Student: The target is ribosome maturation factor RimP from Chlorobium chlorochromatii.

Target sequence: MQDRVERVTRYIDNVMANTEGTRAEGVYVVSVALKGRAGQQKLEVLVDSDKGIAVEQCAWVSRRILEKLEEDDEPLSEEIAIEVSSPGLGTPLQLPRQYYRHLGKLLHVRYRTPEGAEAEIEGYLQEAQLDGVNGGDSADSVIVLKPKVQGKRPRNAQPLENIRLPLSRIIKAVPEAEL

Starting binder: SRKIKSIVRFKVSEIESAEDLRKAMEEEDIKKIEVNGNVFPLDLTEDQLKKLKEIVLANPEYNLKVTDKSGKTVEKIMDAGPEGRLSLVLEEEE

A model of the two together, with the target as the first chain:
């Protein structure tokens, strides 16, 4: 089991190191996770791109991983399914660079206030000022959210102000669909 | 021999165009897919893509039949999930 995961992970790393100049240029791995139970396991590979992920890019990556496995002289001890997909709307953002593709889109964010309390907001991502190699390594990285208006507001209500959140105060950010 | 099934899942909202889906199907050596009995060939039109998206978004589960270029078929009930995901099943190594 662990040996299969380690071997497939090495193949994934190899494929992702060789995307420059291909249809999958700019695609990166968000996560790799083993799912399911013995005999019915799959390796879930979540991928994304700063410009948004295209179905052709996922198919390219998946095919290249399979080709690497086919080139290997040592067969896997058990079958494993490899699923390549984009992150789900209910999946928390795991890498700071993921915020770029969510500009203008709705996020549900749980964060800590300066006083240490937990707060939540649904808001539209207005800005992402992300430093570092993966677009958020620095403690100074921030996002700006425009609060989503819920229901009717009283006539005398003040306009909702945008909220500036350092990534270091974000507990969880989840993309949400607007139906 | 190695037996690995590769599954590519997409939110149908992330399919940019019929050409995008066609290229993904070509990458996987798929000749056509059938979703709940509705046929979507490689040369599908944008109207056919719209219909495909509507079917996947309207049904929590759907029957997927994939025909490769050799005429071999694989048929399976797929879970669309709340986001309306389409799956392409890659060939099995035999």
């Amino acid at each position: 089991m662990q040996d299969r995961v380690e071997r497939v992970t090495r193949y994934i790393d190899n494929v992702m190191a060789n995307t420059e100049g291909t249809r999958a240029e700019g695609v990166y791995v968000v996560s790799v996770a083993l799912k399911g139970r013995a005999g019915q396991q799959k390796l879930e590979v979540l991928v994304d791109s700063d410009k948004g992920i295209a179905v052709e890019q996922c198919a390219w990556v998946s095919r290249r991983i399979l080709e690497k496995l086919e080139e290997d002289d040592e067969p896997l001890s058990e079958e494993i399914a490899i699923e390549v997909s984009s992150p789900g709307l209910g999946t928390p953002l795991q890498l700071p660079r993921q915020y770029y593709r969510h500009l203008g889109k709705l996020l549900h964010v749980r964060y800590r206030t300066p006083e240490g309390a937990e707060a939540e907001i649904e808001g539209y991502l207005q800005e992402a000022q992300l430093d570092g190699v993966n677009g958020g390594d620095s403690a100074d990285s921030v996002i700006v959210l425009k609060p989503k208006v819920q229901g009717k507001r009283p006539r005398n209500a003040q306009p909702l102000e945008n909220i500036r959140l350092p990534l270091s105060r974000i507990i969880k950010a989840v993309p949400e669909a607007e139906l | 021999s190695r037996k690995i099934k590769s599954i590519v899942r997409f939110k149908v909202s992330e399919i940019e165009s019929a050409e995008d889906l066609r290229k993904a199907m070509e990458e996987e050596d798929i000749k056509k897919i059938e979703v709940n009995g509705n046929v979507f060939p490689l040369d599908l039109t944008e109207d056919q893509l719209k219909k495909l998206k509507e079917i996947v978004l309207a049904n929590p589960e759907y029957n997927l039949k994939v025909t490769d270029k050799s005429g071999k078929t694989v048929e399976k009930i797929m879970d669309a999930g709340p986001e309306g995901r389409l799956s392409l099943v890659l060939e099995e190594e035999e």

All structures and binding outcomes here are computational estimates, not measurements.

What does Ser1→Val/Leu90→Asp do to the binder?

Tutor: The predicted effect is strongly negative. Originally, Ser1 has no steady target contact and Leu90 only grazes the target's Arg63. The mutant cannot be placed reliably on RimP. A charge in strand 6 might disturb the binder's fold, but neither substitution is tested alone. The starting binder remains the parent sequence, the best so far and the basis of the next mutant.

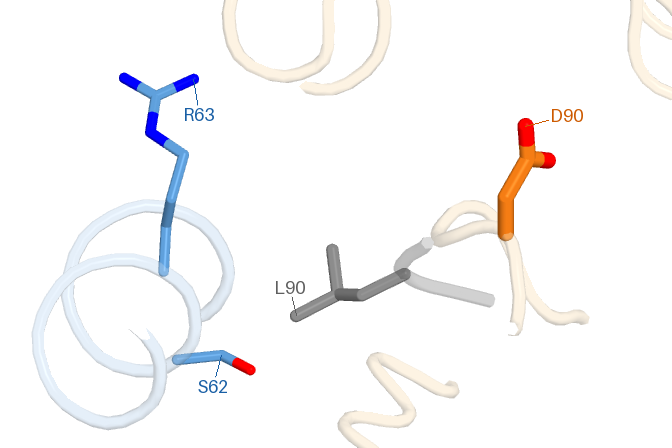
Leu90→Asp near target Ser62 and Arg63, with the old side chain gray, the new one orange and target residues blue. Dashes in these pictures mark polar contacts in a single prediction; the text goes by what most predictions agree on, which may be fewer bonds.

Student: What about Glu28→Asp?

Tutor: Its predicted effect is neutral, so it is not kept. In helix 1, Glu28 rests against the target's Ala59 and forms a salt bridge with its Arg63. The shorter aspartate hardly reaches that arginine. New contacts elsewhere, including a salt bridge from binder Arg2 to target Glu70, may compensate.

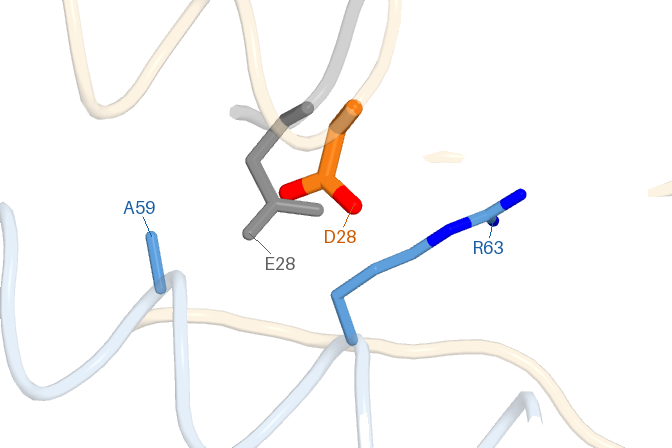
Glu28→Asp beside target Ala59 and Arg63.

Student: And Arg2→Thr/Ser6→Gln?

Tutor: Again the predicted effect is negligible, and the parent sequence stays. Gln6, in strand 1, preserves serine's hydrogen bonding to target Ser62, while Thr2 turns a glancing contact with target Glu70 into a hydrogen bond. Both meet target Leu66, but binder Ile4 loses it, so contacts may simply be traded.

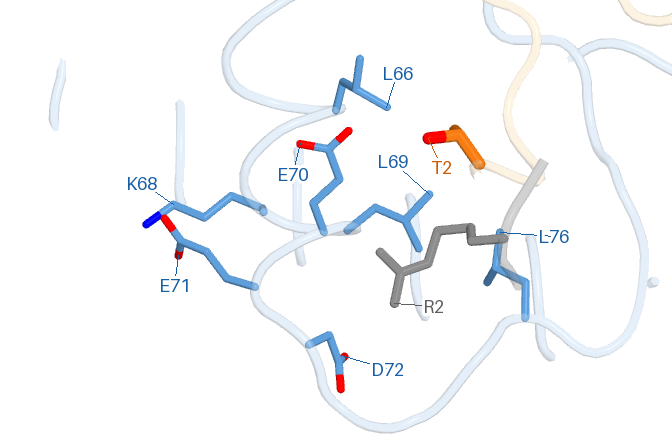
Arg2→Thr with nearby target residues, including Leu66, Glu70 and Leu76.

Student: How does Ala24→Met/Glu83→Lys/Arg85→Thr fare?

Tutor: It has a large negative predicted effect and is dropped. In the parent sequence, Ala24 touches target Val55, Glu83 lies against target Gly88 and Leu89, and Arg85 hydrogen-bonds to the target backbone at Ser86 and Pro87. The mutant has no dependable pose, and no single substitution can be blamed.

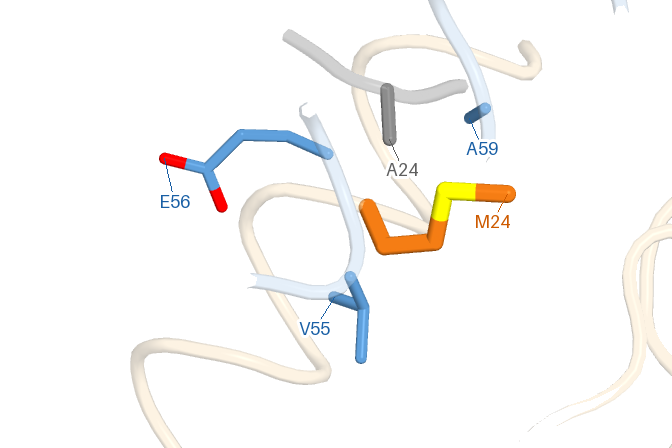
Ala24→Met near target Val55, Glu56 and Ala59.

Student: What happens with Ala24→Val alone?

Tutor: The predicted effect is negative, so alanine stays. Its methyl group sits between helix 1 and target Val55. A larger, branched side chain may crowd that spot or suit the helix less well, though the mutant's placement is too uncertain to tell.

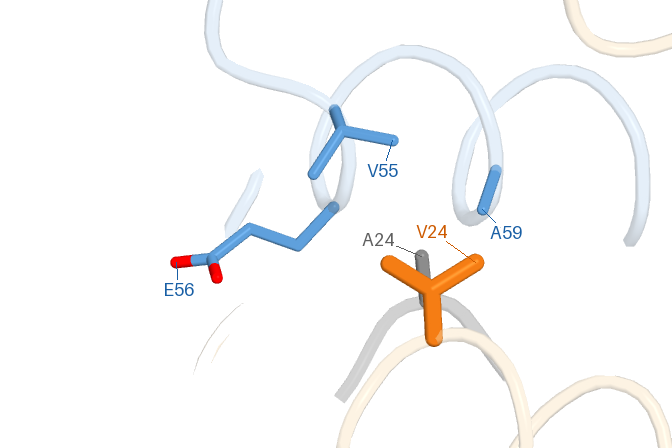
Ala24→Val near target Val55, Glu56 and Ala59.

Student: And Lys3→Ser?

Tutor: This substitution has a negative predicted effect and is set aside. Lys3, in strand 1, lies along target Glu79, whereas serine only brushes that region. Binder Lys5 also loses its backbone hydrogen bond to target Ile82. A long, positive side chain beside this acidic stretch may help keep the strands paired.

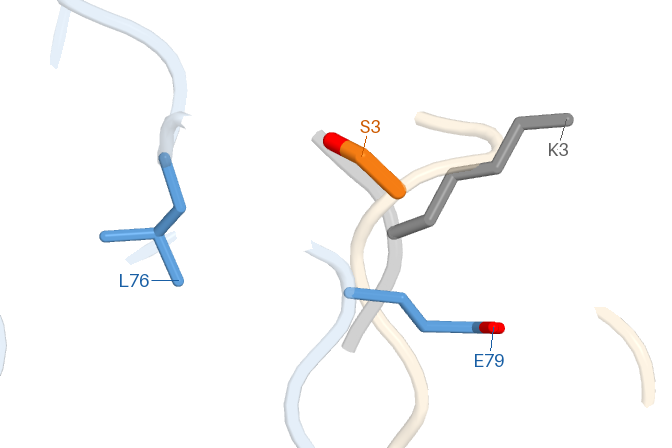
Lys3→Ser with target Leu76 and Glu79.

Student: What does Asp68→Tyr do?

Tutor: Its predicted effect is negative, leaving the parent sequence unchanged. Neither residue at this strand 4 position contacts the target steadily. Other contacts shift, and binder Glu28 loses its salt bridge to target Arg63, but nothing directly explains the result.

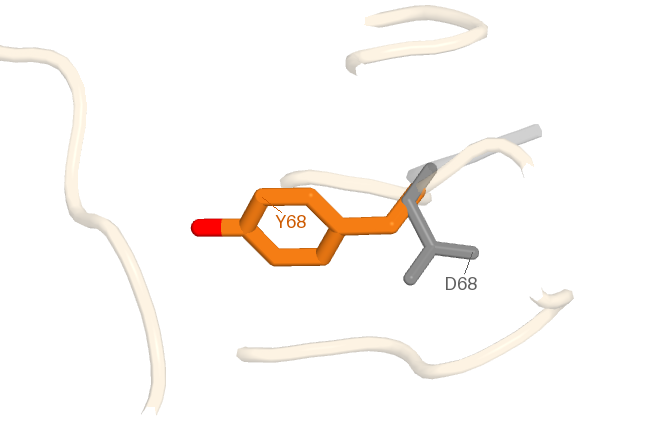
Asp68→Tyr, with no target residue close enough to draw.

Student: How about Phe10→Glu/Ile15→Trp?

Tutor: Together their predicted effect is neutral, and neither is retained. Glu10 keeps phenylalanine's contact with target Val55 and adds hydrogen bonds to target Ser86, while binder Glu14 loses its own. The bulky Trp15, in a loop, meets Val55 more fully than isoleucine does, so one substitution could be masking the other's cost.

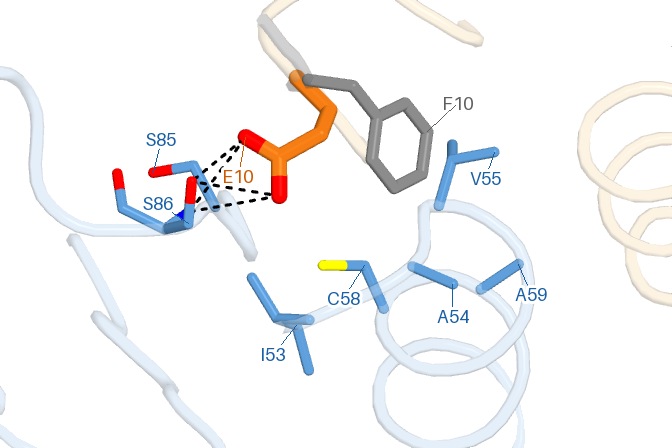
Phe10→Glu among target residues including Val55 and Ser86.

Student: What about Arg85→Phe?

Tutor: There is essentially no predicted effect, and arginine stays. Phenylalanine gives up the hydrogen bonds from strand 6 to the target backbone at Ser86 and Pro87. They appear dispensable, although new bonds from binder Lys3 to target Leu76 and Ser77 may offset the loss.

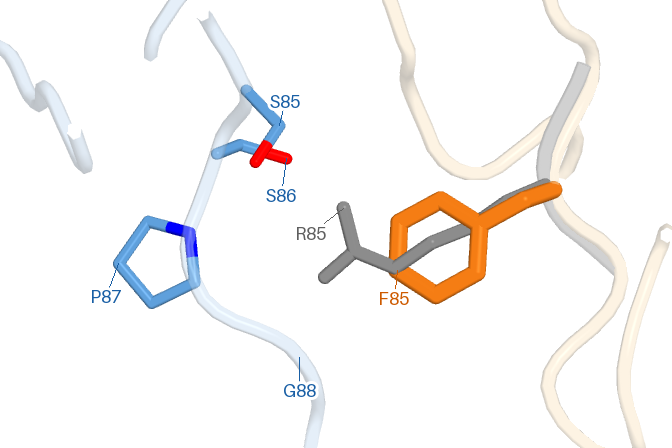
Arg85→Phe beside target Ser85, Ser86, Pro87 and Gly88.

Student: And Phe10→Lys?

Tutor: The predicted effect is sharply negative, so Phe10 remains. Its ring rests on target Val55, while the lysine mutant has no trustworthy docked position. Since glutamate is tolerated here, at least alongside Trp15, the trouble may be positive charge rather than just loss of the ring.

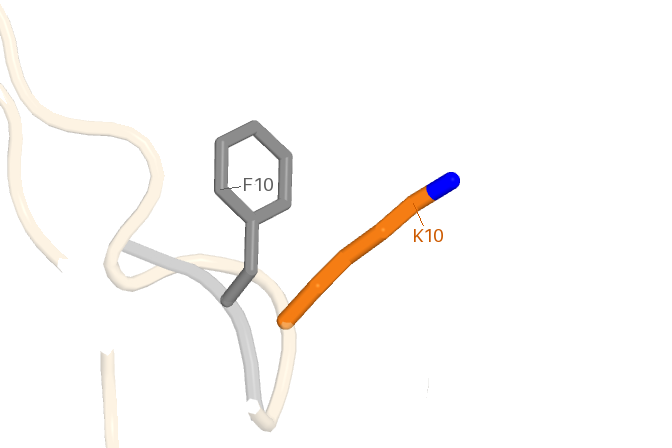
Phe10→Lys, with the parent binder overlaid on the mutant's pose and no target residues drawn.

Student: What comes of Glu92→Ile?

Tutor: A positive predicted effect makes this mutant the parent sequence. Glu92, in strand 6, has no steady target contact, but isoleucine settles against Leu66 on the target's helix, plausibly extending the hydrophobic interface. Binder Asp29 also gains a salt bridge to target Arg63.

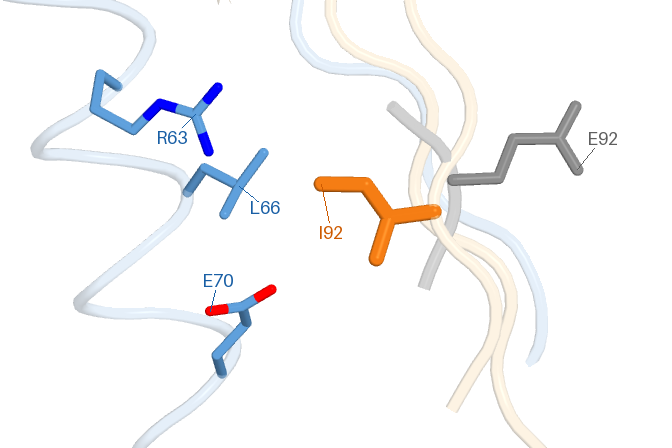
Glu92→Ile near target Arg63, Leu66 and Glu70.

Student: How does Glu28→Leu/Glu94→Asn compare with that?

Tutor: The predicted effect is strongly positive, and both substitutions carry forward. Leu28 keeps the contact with target Ala59 while giving up the bonds to target Arg63. At the binder's C-terminus, Glu94 sits near the similarly charged target Glu70; Asn94 instead touches the target's Pro75 and hydrogen-bonds to its backbone at Leu69 and Leu76. Relief of repulsion and a nonpolar partner for Ala59 could both help, but their shares cannot be separated.

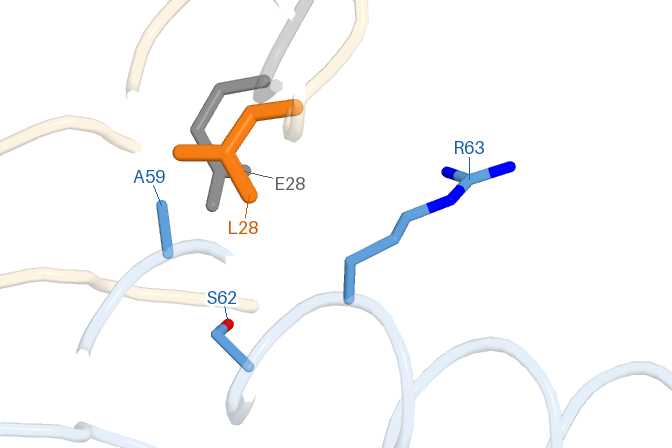
Glu28→Leu with target Ala59, Ser62 and Arg63.

Student: What about Lys5→Ile/Ser6→Leu/Asp20→Ser?

Tutor: These have a positive predicted effect and join the parent sequence. Ile5, a residue well suited to strands, maintains the backbone bonds to target Ile80 and Ile82. Leu6 exchanges a hydrogen bond to target Ser62 for packing there, keeps target Leu66 and reaches Ile82. In helix 1, Ser20 hydrogen-bonds to target Glu56, where aspartate brings two negative charges together. Each is plausibly useful, but none is isolated.

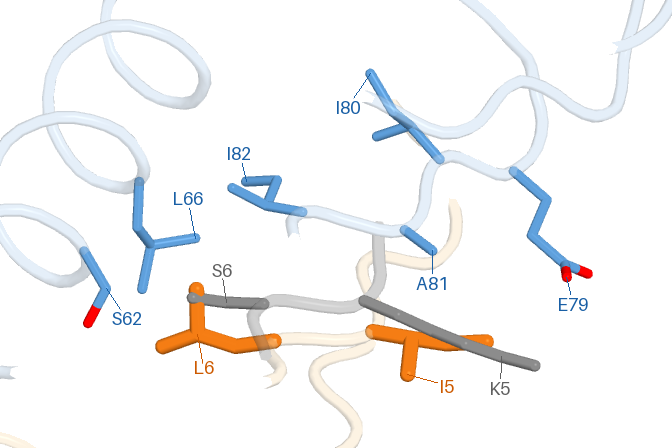
Lys5→Ile/Ser6→Leu among target residues including Ser62, Leu66, Ala81 and Ile82.

Student: And Ser1→His/Phe10→Met/Arg85→Met?

Tutor: The predicted effect is neutral, so they are not adopted. Met10 touches the target's Ile53 and Ala54 as well as its Val55. His1 loses serine's hydrogen bond to target Ser77, and Met85 loses arginine's to target Ser86 and Pro87. Gains and losses may cancel.

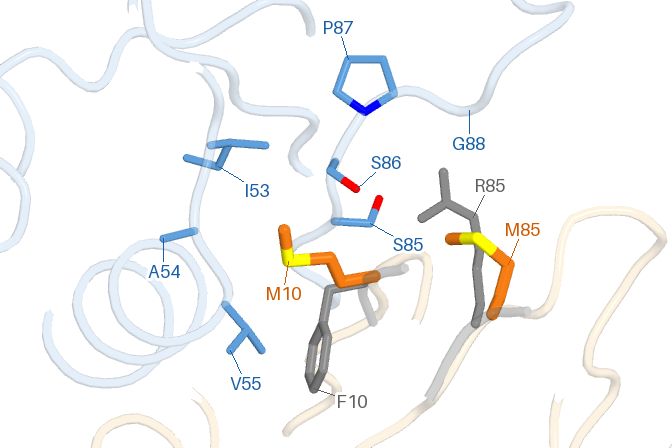
Phe10→Met/Arg85→Met with target Ile53 to Val55 and Ser85 to Gly88.

Student: What does Arg2→Lys/Leu21→Tyr/Arg85→Ser do?

Tutor: It has no appreciable predicted effect, and the parent sequence stands. Lys2 still touches target Glu78, but without arginine's salt bridge or backbone bond. Tyr21 loses leucine's faint contact with target Val55, and Ser85 has no steady partner, again suggesting that Arg85's bonds are optional.

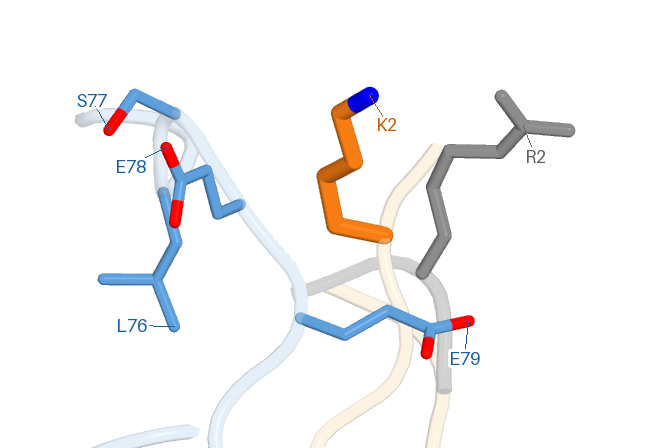
Arg2→Lys beside target Leu76, Ser77, Glu78 and Glu79.

Student: Which design ranks highest overall?

Tutor: The one carrying Lys5→Ile/Ser6→Leu/Asp20→Ser/Glu28→Leu/Glu92→Ile/Glu94→Asn. Relative to the start, the predicted effect is strongly positive, and the interface is modelled with confidence.

Its sequence: SRKIILIVRFKVSEIESAESLRKAMEELDIKKIEVNGNVFPLDLTEDQLKKLKEIVLANPEYNLKVTDKSGKTVEKIMDAGPEGRLSLVLEIEN

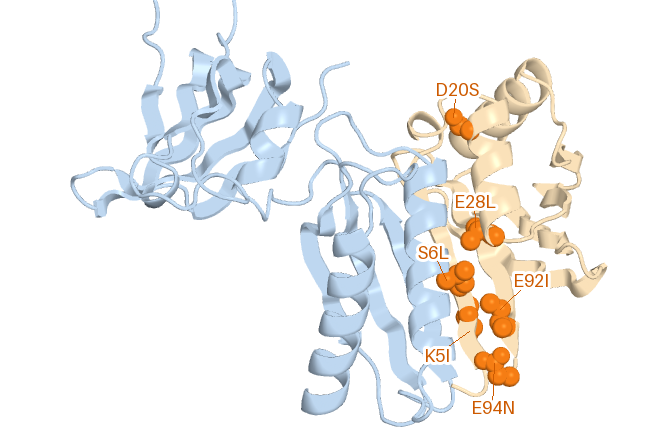
The final complex, with the target pale blue, the binder pale orange and side chains that differ from the start as orange spheres.

Student: So what does RimP want from a binder?

Tutor: The predictions favor a binder strand, residues 3 to 9, pairing backbone to backbone with the target from Glu78 to Ser86. Hydrophobic side chains line the target's helix: binder Ile4, Leu6 and Ile92 meet its Leu66, Val8 and Leu28 meet its Ala59, and Phe10, Ile15 and Ala24 meet its Val55.

They also favor a long lysine at binder position 3, a small residue at 24 and, judging from combined substitutions, neutral polar residues at 20 and 94, where acids approach target Glu56 and Glu70. Binder positions 2 and 85 tolerate several side chains. The predictions argue against lysine at 10, tyrosine at 68 and, less certainly, aspartate at 90, so even positions with little or no target contact deserve care.